Editing a nanobody against the DhaM subunit of dihydroxyacetone kinase

The binder covers a patch of the target where a helix near the C-terminus runs beside a short strand, with neighbouring helices and loops forming the rim. This surface mixes charged and polar side chains with tryptophan, histidine and leucine. The target is DhaM from Alicyclobacillus, the phosphoryl donor subunit of dihydroxyacetone kinase, possibly represented here by a single domain, and the binder is a nanobody (VHH). All structures and outcomes come from computation, and none has been measured experimentally.

Target sequence: MDGAGIVIVSHSGKLSTGLAELLHQVAPNVQVAVASASSETLGTSAESIRSAIFEMPQSHHVIVLFDLGSSLLNAEVALELLDSATQARVHLVDAPLVEGAVAAAVALQSGLSWEEAVRQAQSARMTPKIAT

Starting nanobody sequence: QVQLVESGGGLVQAGGSLRLSCAASRSDASLVSAGWYRQAPGKQRELVADILSDGSTNYADSVKGRFTIARDNAKNTAYLQMNSLKPEDTAVYYCNALIRGRFVDELWGQGTQVTVSS

The two are predicted to dock like this:
Amino acid sequence: MDGAGIVIVSHSGKLSTGLAELLHQVAPNVQVAVASASSETLGTSAESIRSAIFEMPQSHHVIVLFDLGSSLLNAEVALELLDSATQARVHLVDAPLVEGAVAAAVALQSGLSWEEAVRQAQSARMTPKIAT
Amino acid sequence: QVQLVESGGGLVQAGGSLRLSCAASRSDASLVSAGWYRQAPGKQRELVADILSDGSTNYADSVKGRFTIARDNAKNTAYLQMNSLKPEDTAVYYCNALIRGRFVDELWGQGTQVTVSS
């Protein structure tokens, strides 16, 4: 089974770094990289995202999670700059950033496949925080 | 917009066979992984079989040796061959797939009734 890692794409470097620290606590064996502006700007760039993807071993699938629609646009541009083999292992996933990242990381930490981690991240869209 | 198109259900006598199909509706979106879940009246939905992106397969114990899941990437379609059907196999069968287009998304089919008469 190929390994998998998570790339967090955010307009805020503090948000992405804080989320990465949370993921490290709940899933210490899962590789996590962040893509954010190195300055205090609120934007992201396609090159930052591309660099985060390449922090992952080439044998790994990469689950990309993002906070806002403009982060998605930057992620899509970054993916178009990759060769086809790398594109095939990089997966843009529409999920709530925090809840989805935690769900994906916990799934991967538990030894589940990247496909199951994606499913778990996306299920967060339907999971209320307040139990009934 | 990508959808899953399901076919192949129906009524069959015990010991018979059916083949379920699940296809992505667009050629520019690929079926990365697929599986079937089934739900009988009053029961929880259960995994029947799945096939992952690396080609590995999983089967529920109750169907091992009787059911075979396969994927045809050229047709963007998954198949569930169901042999030696039993009345206990009667359920609605739902295709579930991960589809890659611009992003990866989980989709469910509408469900296909399989009825096995004794």

Residues are numbered sequentially along each chain, without an antibody numbering scheme. In the starting model, the nanobody's CDR1 and CDR2 meet Trp114, Glu115 and Arg119 on the target helix. CDR3 reaches from that helix across the target's strand at Val90, His91 and Leu92 to Glu76. Each round edits the best design so far, initially the starting nanobody, and is compared with it.

Round 1 combines S33R in CDR1, L52N in CDR2 and D105R in CDR3, and the modelled interface deteriorates sharply. In the starting design, Ser33 hydrogen-bonds to the target's Arg119 and Leu52 packs against its Glu115, while Asp105 hydrogen-bonds to Gln122 and forms a salt bridge with Arg125. The variant has no reliable binding pose, so its contacts cannot be read. Placing arginines opposite the target's arginines plausibly causes repulsion, but the edits are not tested separately.

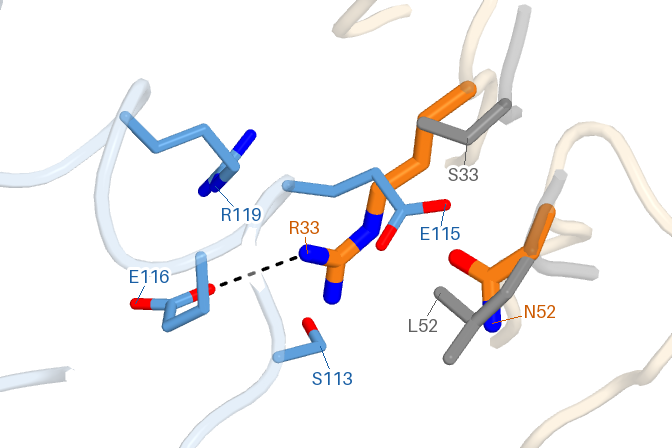
S33R and L52N near the target's Ser113, Glu115, Glu116 and Arg119, with old side chains in gray, new ones in orange and target residues in blue. Each close-up shows one of several predicted models, with close polar atoms joined by dashes; the text counts only contacts that most of the models share.

Round 2 introduces S53Y in CDR2 with L98R and V104I in CDR3. The variant is expected to be a much weaker binder. Ser53 originally hydrogen-bonds to the target's Trp114 and Glu115, and Leu98 lies against Glu115 and Arg119. Val104 packs on the target's His91 and makes backbone hydrogen bonds to Leu92 and Gln122. No dependable placement emerges after the edits. Each enlarges a contacting side chain, and Arg98 adds positive charge near Arg119, so crowding and repulsion are both possible.

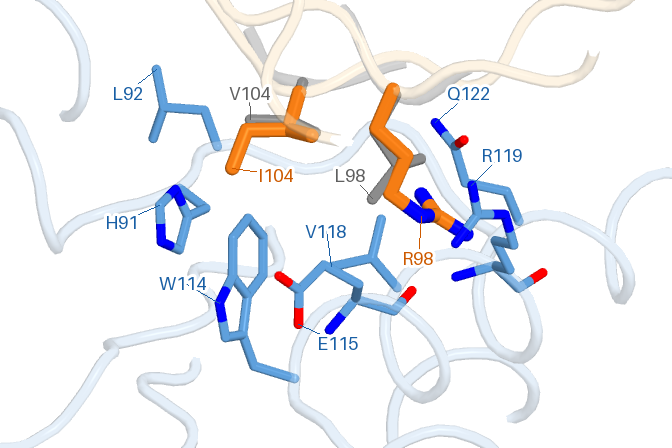
L98R and V104I, laid onto the earlier design's pose, with the target's His91, Leu92, Glu115, Arg119 and Gln122.

In round 3, S33T, F103I and V104Y together are expected to reduce affinity greatly. They alter the serine that bonds to the target's Arg119, the CDR3 phenylalanine that rests on its Leu92, and the valine beside its His91. The binder's position again becomes uncertain. A tyrosine may be too large where the CDR3 backbone pairs with the target's strand, although either other edit could contribute.

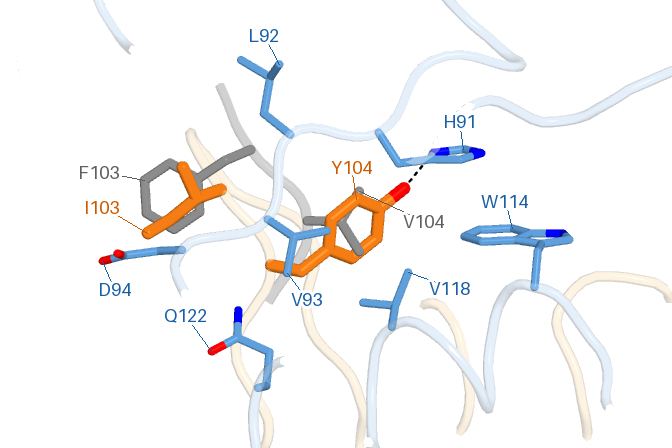
V104Y and F103I beside the target's His91, Leu92, Trp114 and Val118.

Round 4 changes CDR3 with R102D, F103Y and D105L, and the modelled interface deteriorates severely. No trustworthy pose remains to compare with the original salt bridges, from binder Arg102 to target Glu76 and from binder Asp105 to target Arg125. Aspartate at 102 would face a like charge, leucine at 105 has no charge to offer, and tyrosine at 103 adds a hydroxyl to the ring that packs on Leu92. Their individual costs are unresolved in this variant.

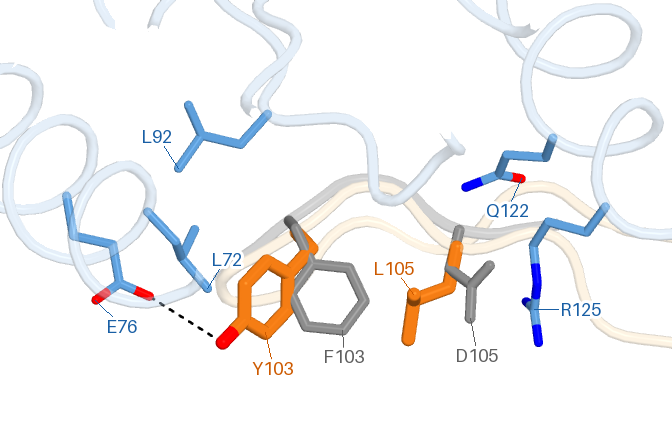
F103Y and D105L with the target's Leu72, Glu76, Leu92, Gln122 and Arg125.

Round 5 makes the CDR2 edit L52Y, and the modelled interface improves. Leucine packs only against the target's Glu115, whereas tyrosine also covers Ser113, just before the helix. Elsewhere, the binder's Phe103 gains packing on the target's Leu72, and its Ser53 loses the hydrogen bond to Trp114. The broad ring probably suits this polar edge because it supplies packing surface while carrying a hydroxyl that tolerates water. The Tyr52 variant becomes the best design so far.

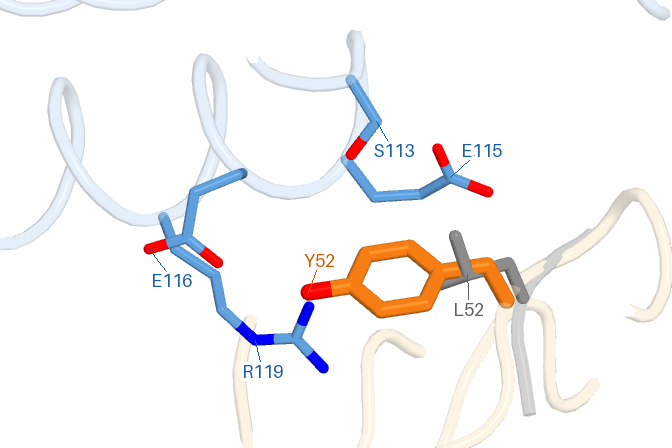
L52Y next to the target's Ser113, Glu115, Glu116 and Arg119.

Round 6 tests N96Q in CDR3, which is expected to reduce affinity. Asn96 hydrogen-bonds to the target's Arg119, but glutamine merely packs against it, and the binder's Glu106 loses its salt bridge to the same arginine. The amide is retained on a longer side chain, which appears to disturb the polar arrangement around Arg119 in this design. Asn96 stays.

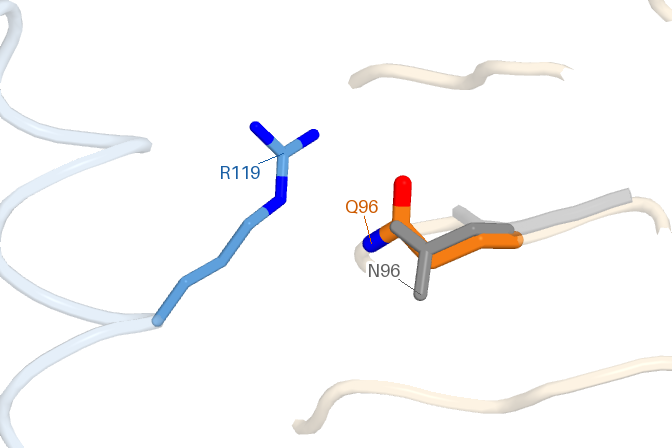
N96Q beside the target's Arg119.

With Y52K in round 7, the nanobody is expected to be a weaker binder. The tyrosine's packing on the target's Ser113 and Glu115 gives way to marginal contact. Lysine might seem a natural partner for Glu115, yet no salt bridge appears. This suggests that a broad packing surface is worth more here than a positive charge on a flexible chain.

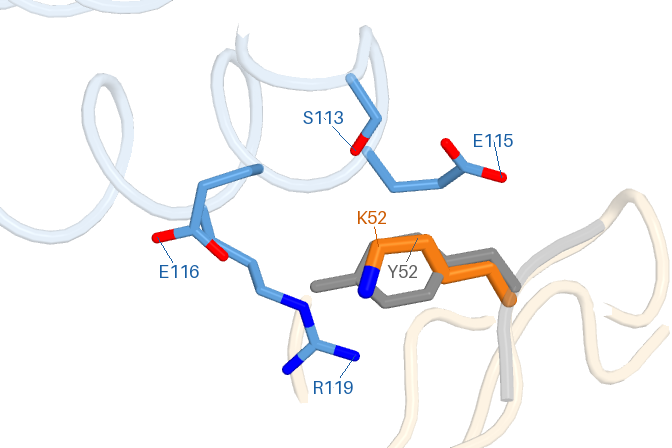
Y52K near the target's Ser113, Glu115 and Glu116.

Round 8 applies D105L alone, and the modelled interface deteriorates sharply. Aspartate's hydrogen bond to the target's Gln122 and salt bridge with Arg125 disappear, leaving a leucine that only grazes Gln122. The binder's Phe103 also stops packing on the target's Leu92. A hydrocarbon side chain cannot replace these polar interactions, and their loss seems to loosen the adjoining part of CDR3. This edit could account for much of the result in round 4.

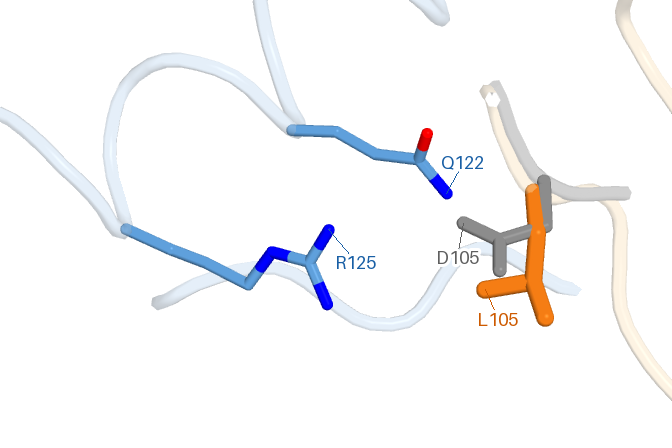
D105L with the target's Gln122 and Arg125.

In round 9, the CDR3 edit E106D is expected to reduce affinity. Like glutamate, the shorter aspartate packs against the target's Arg119, forms a salt bridge with it and hydrogen-bonds through its backbone to Gln122. The contacts therefore do not explain the decline, and Glu106 remains in the best design so far.

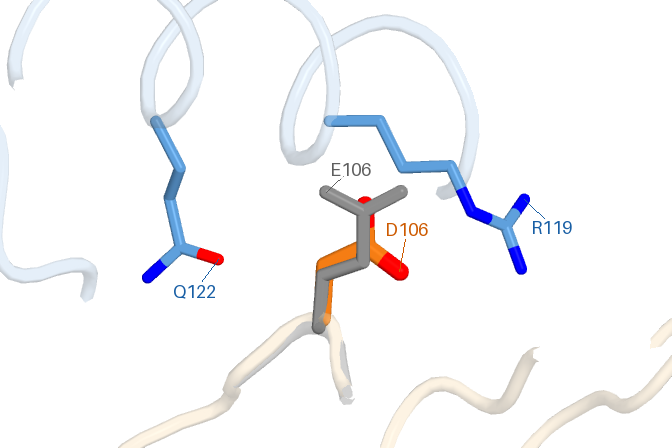
E106D with the target's Arg119 and Gln122.

Round 10 introduces Y52S, and the modelled interface deteriorates. Serine makes only faint contact with the target's Glu115 and none with Ser113, both of which tyrosine covers. Since serine keeps a hydroxyl but lacks the ring, the likely advantage of tyrosine lies in its reach and packing area.

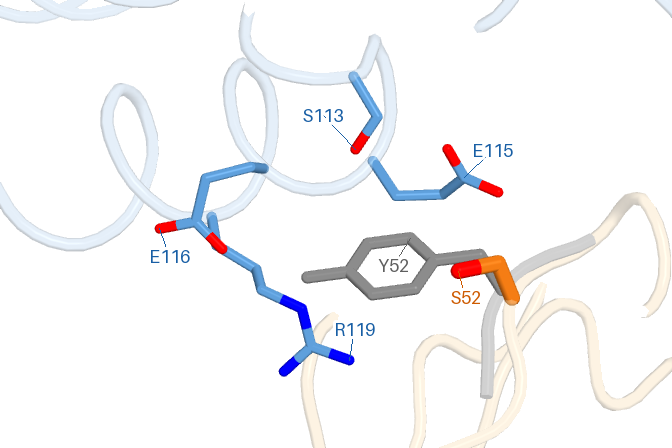
Y52S near the target's Ser113, Glu115 and Glu116.

Round 11 makes R102G in CDR3, giving a variant expected to bind more weakly. The salt bridge with the target's Glu76 is gone, and glycine only brushes Leu92. The binder's Tyr52 also loses its packing on the target's Ser113. The missing charge pair is the simplest explanation, though glycine may also make the loop more flexible.

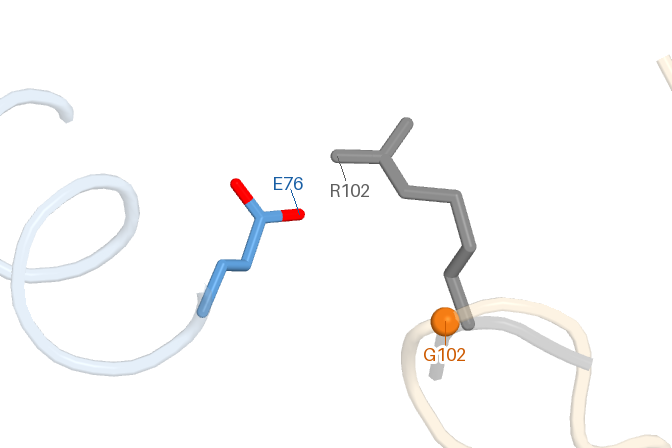
R102G and the target's Glu76.

Round 12 tests V32F in CDR1, and the modelled interface is essentially unchanged in quality. Phenylalanine keeps valine's packing on the target's Trp114 and extends to His91, while the binder's Ser33 gains contact with Glu115. There appears to be room for a ring here, but the added contacts bring no clear benefit. Val32 is retained.

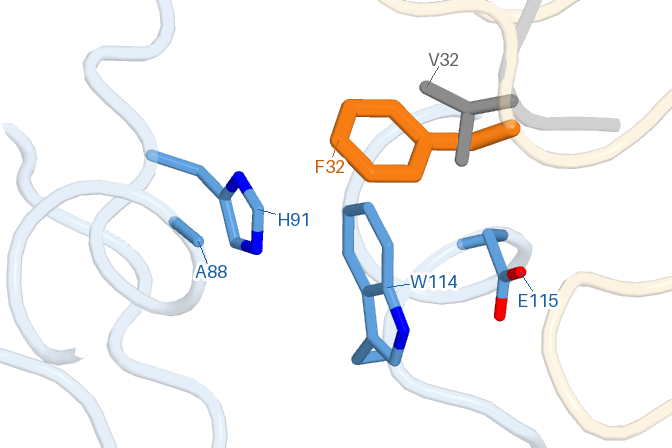
V32F among the target's Ala88, His91, Trp114 and Glu115.

In round 13, V104I, D105L and E106T are combined, and a large drop in affinity is expected. These consecutive binder residues normally engage the target's His91, Leu92, Arg119, Gln122 and Arg125, but the variant cannot be placed with confidence. It lacks both acidic side chains that face the target's arginines. Because D105L is already very damaging alone, the result says little about the other edits.

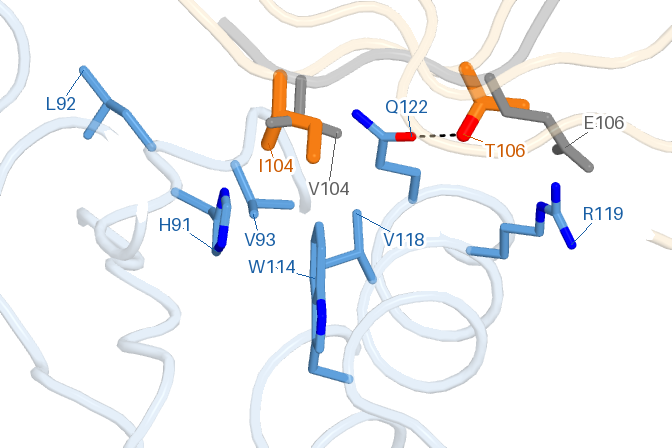
V104I and E106T with the target's His91, Leu92, Arg119 and Gln122.

Round 14 brings together V32L, Y52L and S53G, and the modelled interface deteriorates. Leu32 packs on the target's Trp114 as valine does. Leucine at 52 makes only slight contact with Ser113 and Glu115, and Gly53 keeps the backbone hydrogen bond to Glu115 but loses the one from the serine side chain. Undoing L52Y probably contributes, given round 5, although the shares of the edits cannot be separated.

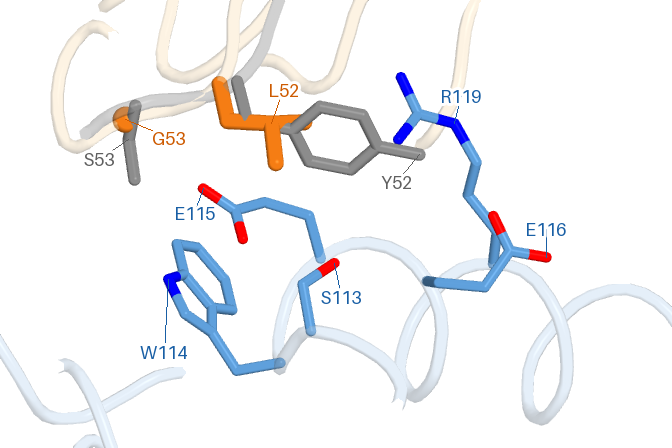
Y52L and S53G beside the target's Ser113, Trp114 and Glu115.

Round 15 makes N58Y in CDR2, which is expected to reduce affinity. Neither asparagine nor tyrosine at this position has a persistent contact with the target. The binder's Tyr52 does lose its packing on the target's Ser113, so the new ring may act indirectly by shifting CDR2. Asn58 is kept.

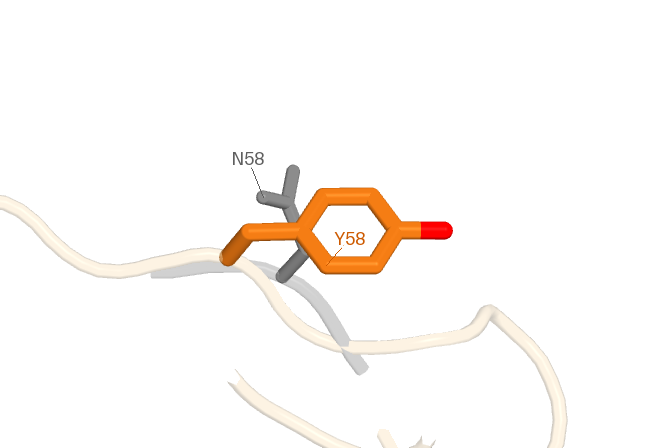
N58Y, with no target residue close enough to be drawn.

With S33Y in round 16, the modelled interface deteriorates severely. The small serine hydrogen-bonds to the target's Arg119, whereas the tyrosine variant has no credible pose. The ring probably cannot fit so close to the helix. The arginine and threonine variants of rounds 1 and 3 are consistent with limited space here, but only this round isolates the position.

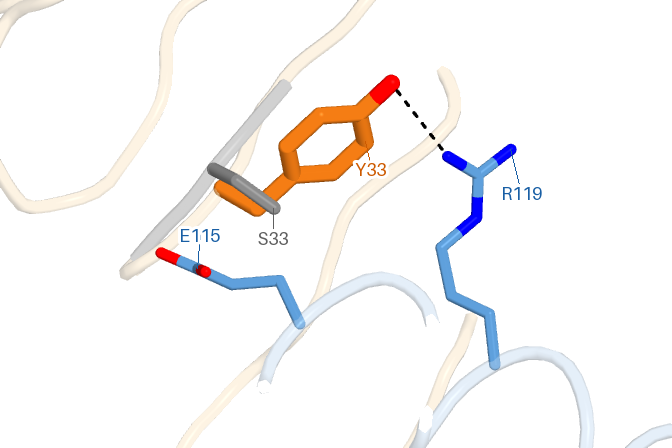
S33Y with the target's Glu115 and Arg119.

Round 17 combines G101L, F103T and E106D in CDR3, and the variant is expected to be a stronger binder. Position 101 has no lasting target contact before or after. Thr103 keeps the packing on the target's Leu92 but gives up Leu72, and Asp106 preserves glutamate's contacts with Arg119 and Gln122. The binder's Arg100 loses a hydrogen bond to the backbone of the target's Gln87 and its packing on Ala88.

These contacts do not account for the gain. Replacing glycine could restrict the loop to a suitable shape, but this is conjecture, and E106D is unfavorable alone in round 9. The credit belongs to the combination, which is carried forward as the best design so far.

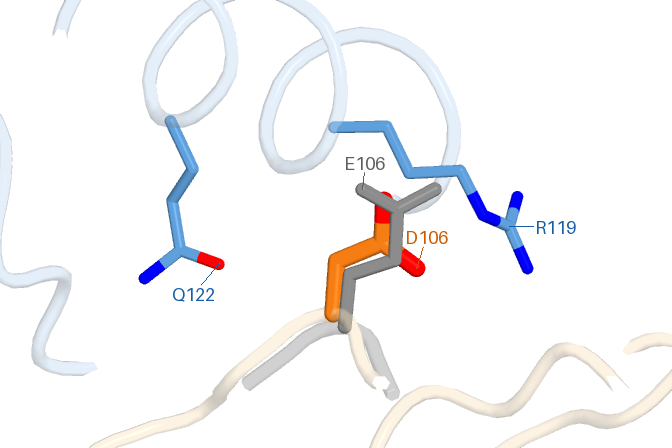
E106D with the target's Arg119 and Gln122.

Round 18 applies N96Q to this design, and expected affinity stays about the same. As in round 6, a hydrogen bond to the target's Arg119 is replaced by packing. The binder's Ser33 also loses its bond to Arg119, but framework residue Tyr37 gains one, and the salt bridge from position 106 survives. These differences may explain why the edit is tolerated here, suggesting that its cost depends on the surrounding CDR3. Asn96 is retained.

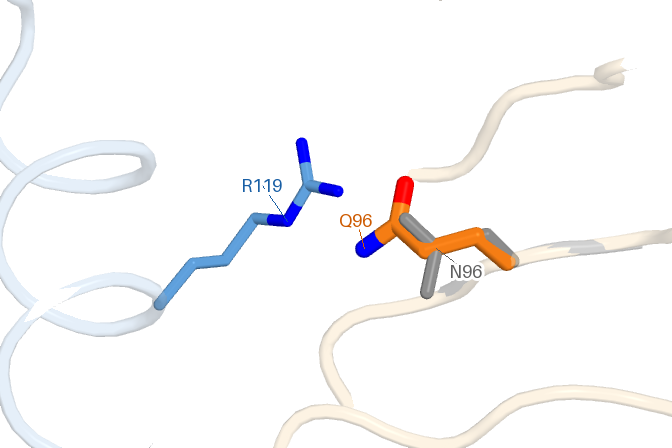
N96Q next to the target's Arg119.

The best design overall is that of round 17, carrying L52Y, G101L, F103T and E106D. It is expected to be a stronger binder than the starting nanobody, and its interface is predicted with moderate confidence. In its model, Tyr52 also reaches the target's Met1 and Ser53 bonds to Trp114 again, while Asp105 bonds to Gln122 without the salt bridge to Arg125.

Final nanobody sequence: QVQLVESGGGLVQAGGSLRLSCAASRSDASLVSAGWYRQAPGKQRELVADIYSDGSTNYADSVKGRFTIARDNAKNTAYLQMNSLKPEDTAVYYCNALIRLRTVDDLWGQGTQVTVSS

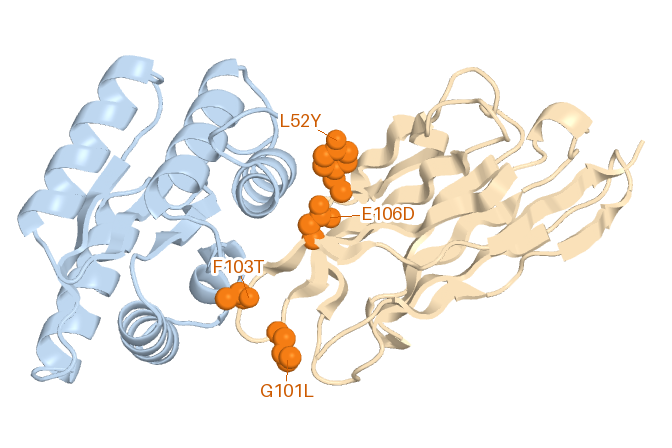
The whole final complex, with the target in pale blue, the binder in pale orange and the side chains that differ from the start as orange spheres.

The predictions favor a binder that surrounds the target's Arg119 with a small polar residue at 33, an amide at 96 (preferably asparagine) and an acid at 106, whose preferred length depends on the rest of the loop. They also favor aspartate at 105 toward the target's Gln122, arginine at 102 opposite its Glu76, and tyrosine at 52 across its Ser113 and Glu115. Position 32 accepts valine or phenylalanine against Trp114, and 103 can meet Leu92 with threonine when accompanied by Leu101 and Asp106. Ser53, Leu98, Arg100 and Val104 complete the interface and are reasonable to keep, although none is tested alone. The predictions most clearly disfavor a bulky ring at 33 and leucine at 105. They also argue against lysine or serine at 52, glycine at 102 and tyrosine at 58, and they give reason for caution with positive charges facing the target's arginines.